Student: The target is the secreted effector protein PipB2 from Alphaproteobacteria.

Target sequence: MLKYLSYIYIIIMVLTTSSYTYAYNENDLNKLLQNNECINCDLSEADLKKLNLVGANLEGSNLDKANLWRANLEGANLTNCSFEGANLRRVNLQNTNLDNSSFRWAIIRHALMDGATARNTDFRKAGIRKTSFKNVILCNSNMKYGIDNSGCEK

Starting minibinder: DLEKEYKRKMKLLLEGFKIIADEPDDDENDDAEMSLMLSALDLMKKIKESGFDDLYKKADSALEAYNQGELKEGHISEFDENN

Backbone model:
């Protein structure tokens, strides 16, 4: 079937580009897992899939290219974070503080974002389809369509 | 040469993205999509560091089109060997 040949093709592409070493700091990851807190940490490329990180404090952390698929970050402090190229599909970001963060190239499909604030946050080139920003404070945030100033009075 | 090699690799990655874009959105593609995205971002960094600015702009535009649900065969044909 063409689909099976397609999977073989994708696998070959991954193998021909994979001379990669992990980037995240192991001590930082352990700190997050043990304390639910990791301020100014290097968590780039970390595997955080399906983790319960409710209320976590990750302020200032580098989560570039991290895999956060189906992670629960409800109520987390994610201010000043970078999520460049991160996988945030089906993540729970409800009631989070995303202020001053970057999601460039991130995949944010099917995410839950009700009650989040995302002031001064960069969403350019992010894959945001199937994710509602209806109840999100976006004051001075960069969207594909330009600067969105909704919610600045709150 | 190096630019042709990067052009070929980018075309292959975009063909992978096109396959994913044409399939129903489900969890089975999560690892493949993530792998393709990481590979594409790494290749774009190499392209930029090598000074291949036109190739970089084409790759950037195609990947953004993927994220917006707008990737078409026309984006991929920009990487045909004699273009």
């Amino acid at each position: 079937m063409l689909k099976y040949l397609s999977y073989i093709y994708i696998i070959i592409m991954v193998l021909t580009t994979s001379s990669y070493t992990y980037a995240y700091n192991e001590n930082d990851l352990n700190k997050l897992l043990q304390n639910n807190e990791c301020i100014n940490c290097d968590l780039s490329e970390a595997d955080l899939k399906k983790l319960n990180l409710v209320g976590a404090n990750l302020e200032g952390s580098n989560l570039d290219k991290a895999n956060l698929w189906r992670a629960n970050l409800e109520g987390a402090n994610l201010t000043n974070c970078s999520f460049e190229g991160a996988n945030l599909r089906r993540v729970n970001l409800q009631n989070t503080n995303l202020d001053n963060s970057s999601f460039r190239w991130a995949i944010i499909r099917h995410a839950l974002m009700d009650g989040a604030t995302a002031r001064n946050t960069d969403f350019r080139k992010a894959g945001i389809r199937k994710t509602s920003f209806k109840n999100v404070i976006l004051c001075n945030s960069n969207m594909k369509y330009g600067i969105d100033n909704s919610g600045c009075e709150k | 040469d190096l630019e042709k090699e990067y052009k070929r690799k980018m075309k292959l990655l975009l063909e992978g993205f096109k396959i994913i874009a044409d399939e129903p959105d489900d969890d089975e593609n999560d690892d493949a999509e993530m792998s393709l995205m990481l590979s594409a971002l790494d290749l774009m960094k190499k392209i930029k560091e090598s000074g291949f600015d036109d190739l970089y702009k084409k790759a950037d535009s195609a990947l953004e089109a993927y994220n917006q649900g707008e990737l078409k065969e026309g984006h991929i044909s920009e990487f045909d060997e004699n273009n």

Tutor: All the structures and outcomes here are computed predictions, and none is a measurement.

Student: How does a binder variant with N29E, M34L and M44W compare with the start?

Tutor: It ranks far lower, so the start remains our reference, the best design so far. There, binder N29 hydrogen-bonds to target Y7, M34 rests against target K65, N67 and N87, and M44 grazes target W105, all from helix 2. The variant cannot be placed reliably on the target, so contacts cannot tell us which mutation is responsible.

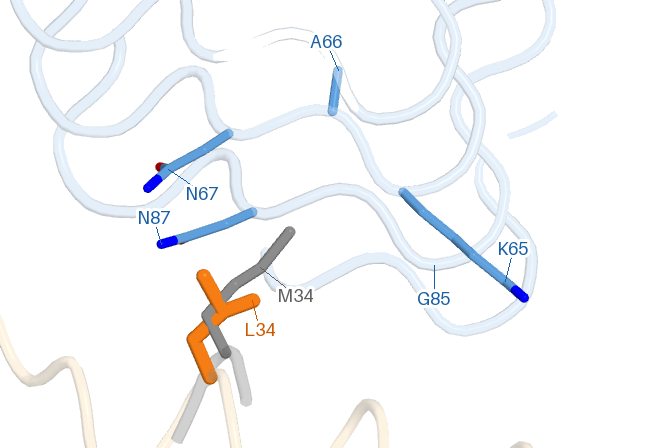
Binder M34L near target K65, N67 and N87, with the old side chain gray, the new one orange and target residues blue. Throughout, dashed lines are the polar contacts of just the one model drawn; the text counts only contacts that most of the models share.

Student: What about K11G with D30L?

Tutor: The ranking holds about level, and the reference stays. Binder position 11 makes no lasting contact either way. Leucine at 30 gives up a hydrogen bond to target N87 and a salt bridge to target R89, but lies against the target's W69 and R89. The charge at 30 therefore seems dispensable.

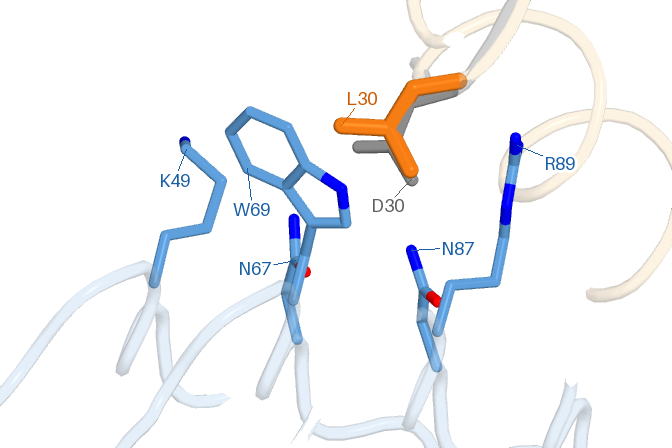
Binder D30L beside target W69, N87 and R89.

Student: And D60I with E64W, in helix 3?

Tutor: The predicted effect is strongly negative. Both original residues lean on target W105, and binder D60 forms a salt bridge with target K125. Their replacements still touch that lysine but lose the bridge and the tryptophan contacts. Either loss could matter.

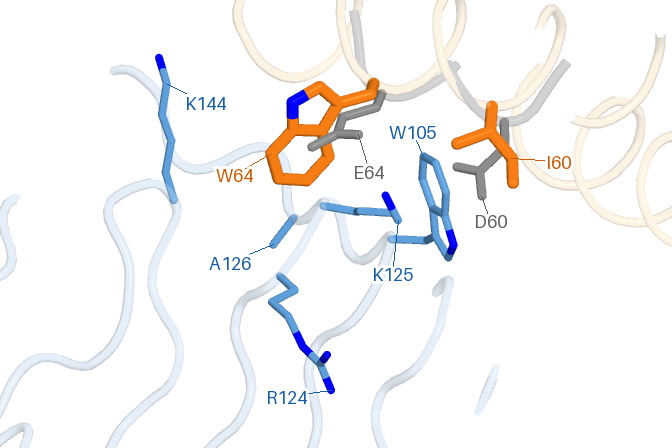
Binder D60I and E64W near target W105, K125 and K144.

Student: What do K9M, D25G, A32Q and E64R do together?

Tutor: They are expected to hurt badly. Glycine removes the salt bridges from binder loop residue D25 to target R89 and R109, plus its hydrogen bond to target H110, and the binder shifts. Arginine at 64 keeps the old neighbors but may repel target K125. Binder positions 9 and 32 contribute little contact before or after.

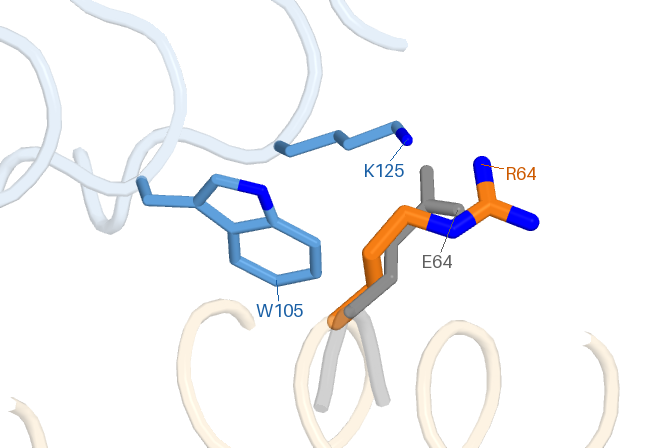
Binder E64R beside target W105 and K125.

Student: How do D26E and K72F fare?

Tutor: Their predicted effect is neutral. Binder position 26 loses its backbone hydrogen bond to target R89, while 72 has no stable contact in either form. Binder D25 and D30 also lose their salt bridges to that arginine, suggesting that not every link to it is needed.

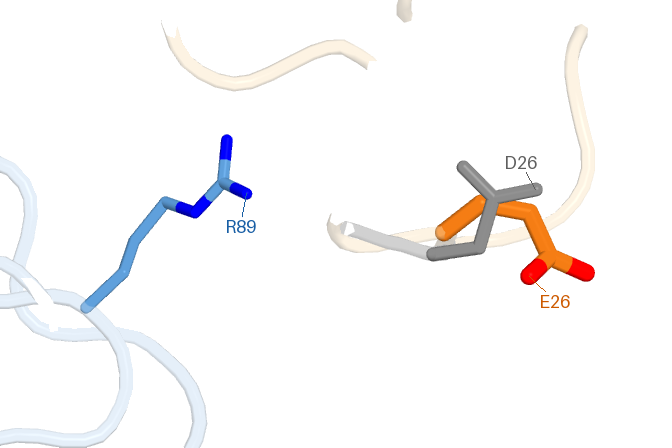
Binder D26E next to target R89.

Student: What happens with L13A, D30S and L38A?

Tutor: This variant ranks higher and becomes the reference. Serine at 30 drops the salt bridge but preserves the contact with target W69 and the hydrogen bond to target N87. Alanine at 38 still meets target K65, and alanine at 13 skims target I11 and L15. The binder resettles, bringing its K9 onto target L15 and its I19 onto target Y4 and I8. Smaller side chains may permit this fit, though no single mutation can be credited.

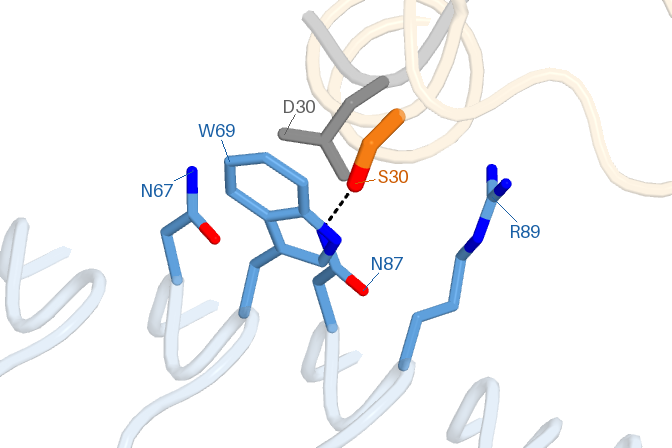
Binder D30S among target N67, W69, N87 and R89.

Student: Suppose we add G16A and N29D?

Tutor: That pair is expected to hurt. Alanine at 16 gains contact with target I11. Binder position 29, however, leaves target Y4 and R89 to sit by target W69 and form a salt bridge with target K49. The new charge may draw helix 2 away from a more favorable arrangement.

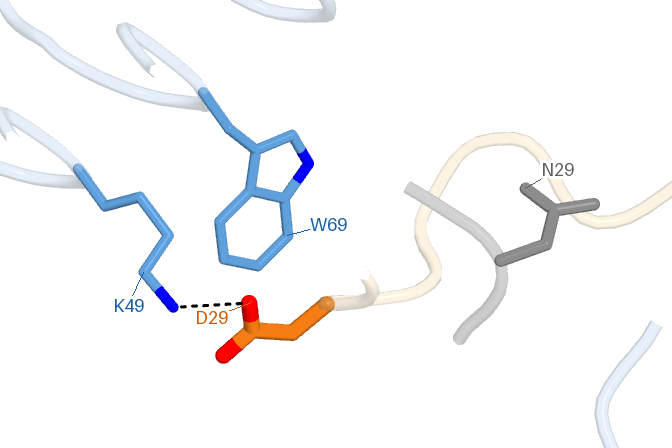
Binder N29D near target K49 and W69, with the old binder overlaid on the new pose.

Student: And E23N with S39F?

Tutor: The predicted effect is positive, and both mutations carry forward. Binder position 23 still touches target Y4, and 39 still touches target L15, while binder L12 gains contacts with target I11, V14 and L15. Better burial of this hydrophobic stretch is a plausible reason.

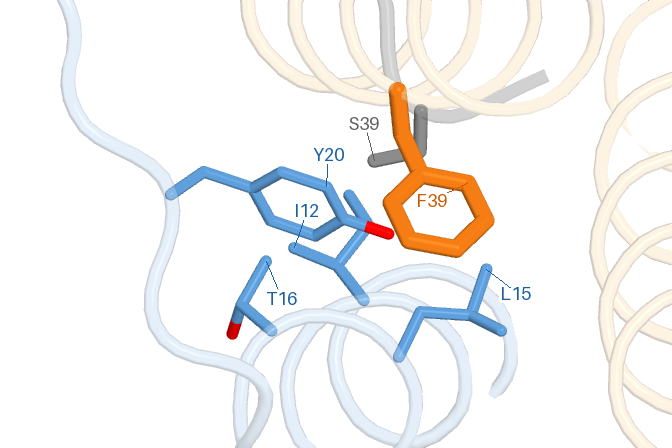
Binder S39F near target I12, L15, T16 and Y20.

Student: What comes of K9H, L36Y and L41W?

Tutor: The variant ranks far lower. In the reference, binder K9, L36 and L41 contact target L15, I12 and W105, respectively. Bulky rings might crowd those sites, but no dependable model of the new complex emerges, so that is conjecture.

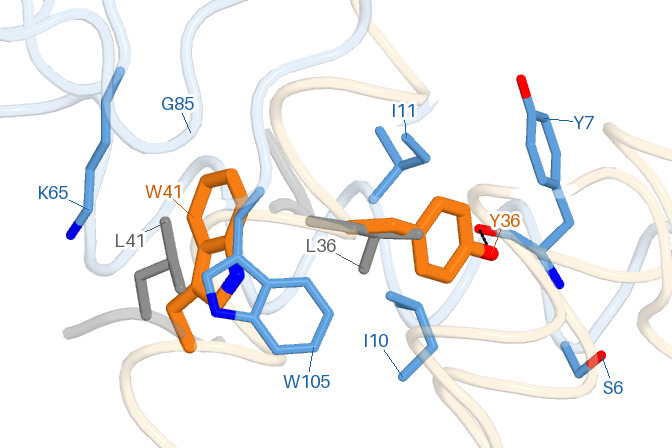
Binder L36Y and L41W with target Y7, I10, K65 and W105.

Student: How about E28V, E33D, K46R and D60S?

Tutor: These are expected to hurt considerably. Binder E33 bridges to target R89 and R109 and lies against target I107, whereas the shorter aspartate retains only the R89 bridge. Serine at 60 trades the salt bridge with target K125 for a hydrogen bond. Binder positions 28 and 46 hardly engage, so lost reach at 33 and lost charge at 60 are the likelier causes.

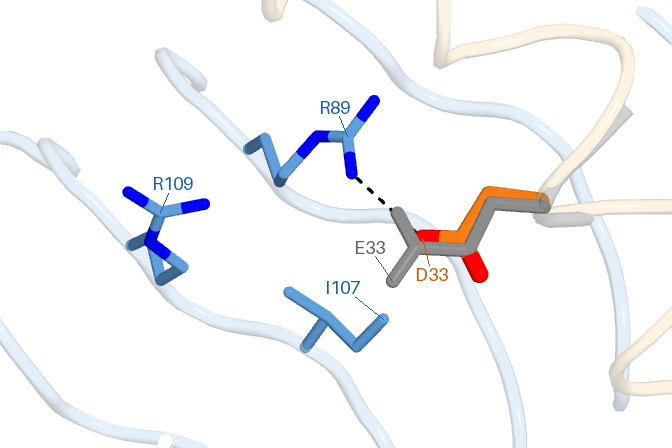
Binder E33D beside target R89, I107 and R109.

Student: Where does a variant with D25N, N29D and M37Y land?

Tutor: It ranks lower. Binder position 25 loses its links to target H110 and K130, and aspartate at 29 again abandons target Y4 and R89 for K49 and W69. Tyrosine at 37 keeps target I107 and adds a hydrogen bond to the backbone of target W105, apparently too little to compensate as the binder shifts.

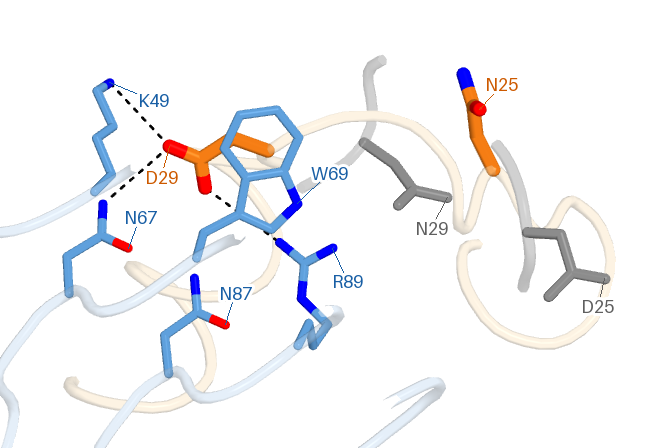
Binder N29D and D25N with target K49, W69 and R89, the old binder superimposed on the new pose.

Student: What about N29F, S30A and M34Q?

Tutor: The ranking is essentially unchanged, so the reference stands. Phenylalanine at 29 exchanges hydrogen bonds for packing against target Y4, L5 and I8. Alanine at 30 stays on target W69 and bonds to target N87 through its backbone. Glutamine at 34 adds a hydrogen bond to the backbone of target K65. Losses in the binder's loop may offset the gains.

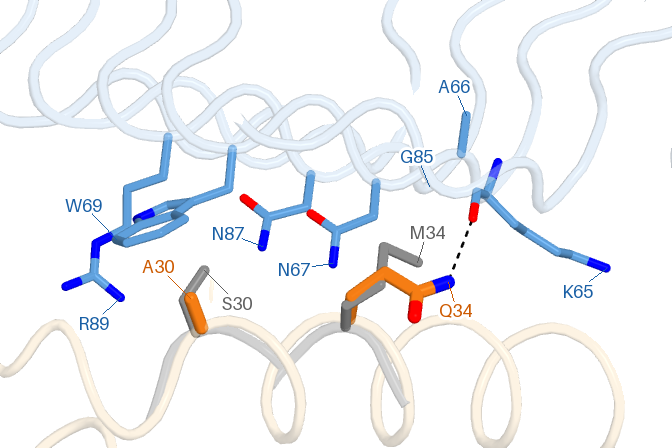
Binder M34Q and S30A near target K65, N67, W69 and N87.

Student: And E33W, Q68E and E70I?

Tutor: Their predicted effect is sharply negative. Tryptophan at 33 spreads over the target surface around N87 and I107 but forfeits the salt bridges to target R89 and R109. The bridge to target K144 passes from binder position 70 to 68, and the binder moves, shedding some helix 1 contacts. As with E33D, the result suggests that glutamate suits the arginine pair.

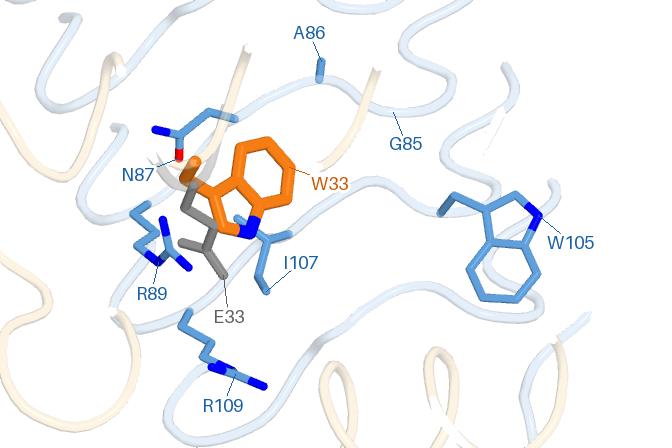
Binder E33W among target N87, R89, I107 and R109.

Student: What do K9F, E28N, M34R and F39L give?

Tutor: Together they are expected to help, and this variant becomes the reference. Binder position 28, formerly marginal, now hydrogen-bonds to target Y4 and nestles against target Y7. Arginine at 34 keeps contact with target N87, adds target A66 and N67, and hydrogen-bonds to the backbone of target K65. As the binder shifts, its positions 9 and 39 leave target L15 for T17 and V14, respectively. Glutamine at 34 makes a similar backbone bond in a neutral variant, so that bond alone may not explain the gain.

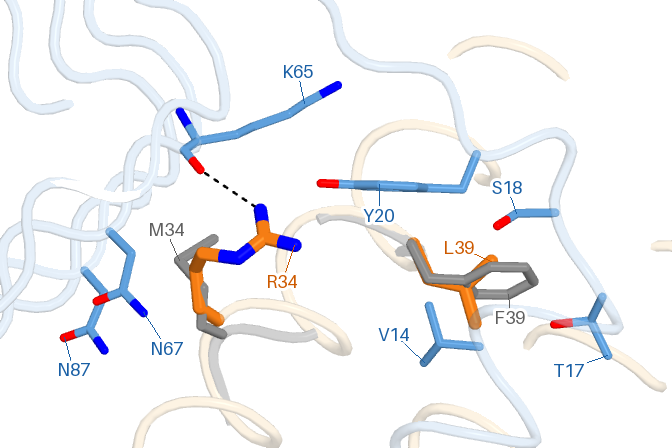
Binder M34R and F39L with target V14, K65, N67 and N87.

Student: How do N23M, D27Q and A32V compare?

Tutor: They leave the ranking about where it is and are not kept. Binder position 27 loses its salt bridge to target R90 and its contact with target W69, making a backbone bond to target R89 instead. Position 32 loses its packing against target Y7, I10 and I11, and 23 its faint contacts. The contacts do not explain why this costs so little.

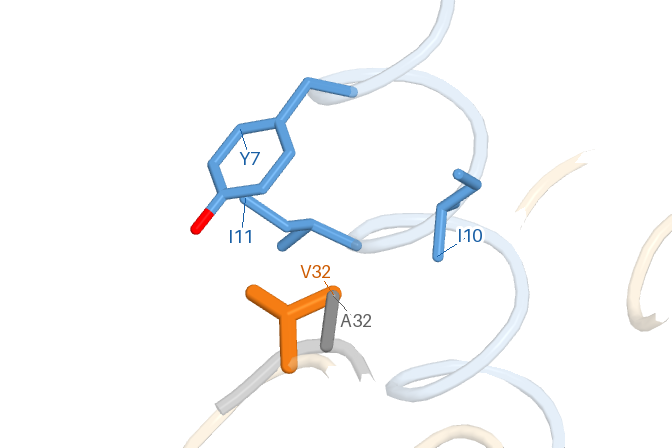
Binder A32V near target Y7, I10 and I11.

Student: What about F9V, N28L, S35E and D60N?

Tutor: That variant ranks lower. Leucine at 28 still touches target Y4 but lacks the hydrogen bond. Binder position 9 leaves target T17, and 35 leaves target V14, a nonpolar neighbor probably ill suited to glutamate. Asparagine at 60 reduces the salt bridge with target K125 to a hydrogen bond. Any of these could contribute.

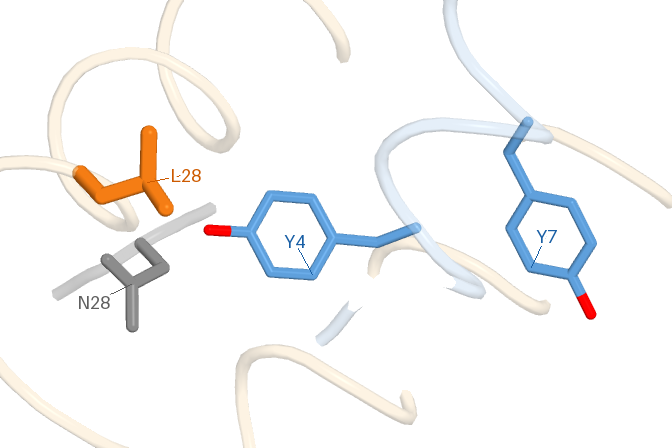
Binder N28L beside target Y4 and Y7.

Student: And F9S, D26Q, S30Q and L39M?

Tutor: They are expected neither to help nor to hurt, and the reference stays. Binder position 26 loses its salt bridge to target K3 and its hydrogen bond to target Y7, and 9 loses target T17. Meanwhile, glutamine at 30 adds hydrogen bonds to target N67 and N87, and position 39 moves from target V14 to I12 and L15 as the binder shifts. These changes may balance out.

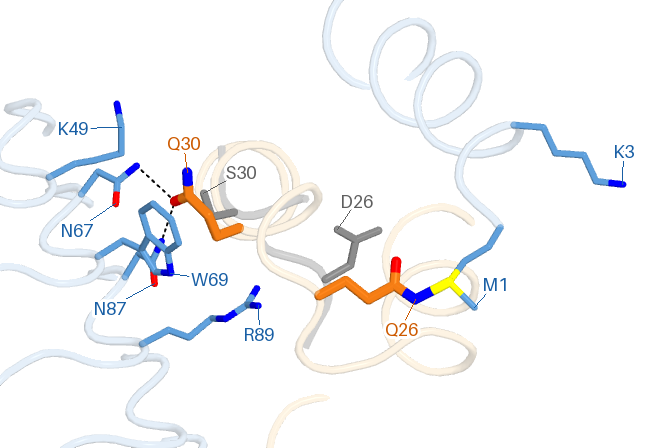
Binder S30Q and D26Q with target M1, K3, N67, N87 and R89.

Student: Which design is best overall?

Tutor: The current reference, which ranks far higher than the start and has a confidently predicted interface. It carries K9F, L13A, E23N, E28N, D30S, M34R, L38A and S39L.

Its sequence: DLEKEYKRFMKLALEGFKIIADNPDDDNNSDAERSLMALALDLMKKIKESGFDDLYKKADSALEAYNQGELKEGHISEFDENN

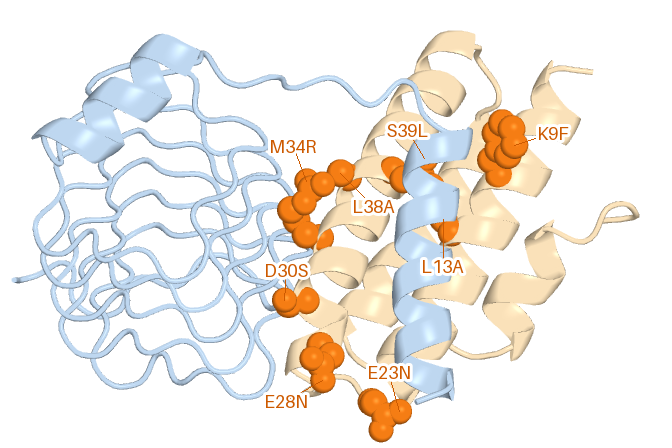
The final complex, with the target pale blue, the binder pale orange and side chains that differ from the start as orange spheres.

Student: So what does this target want from a binder?

Tutor: The predictions favor well-placed acids facing its basic loops, although mutations always come in groups here, so each preference is an inference. The clearest are binder E33, reaching target R89 and R109, and binder D60, paired with target K125. Binder D25 by target H110 and binder E64 by target W105 and K125 also look worth keeping. Every variant replacing one of these four ranks lower.

They also favor nonpolar contact, with binder I19, L36 and L39 covering the target helix around I10 and V14, binder M37 on target I107, and binder L41, M44 and L63 around target W105. Hydrogen-bonding side chains appear to suit binder position 28, by target Y4, and 34, by the backbone of target K65. Binder position 30 accepts varied uncharged residues, and alanine suffices at 38.

The predictions disfavor an acid at binder position 29, even when it gains a salt bridge. Variants with tryptophan at binder position 33, 41, 44 or 64 also rank far lower, so added bulk there looks best avoided.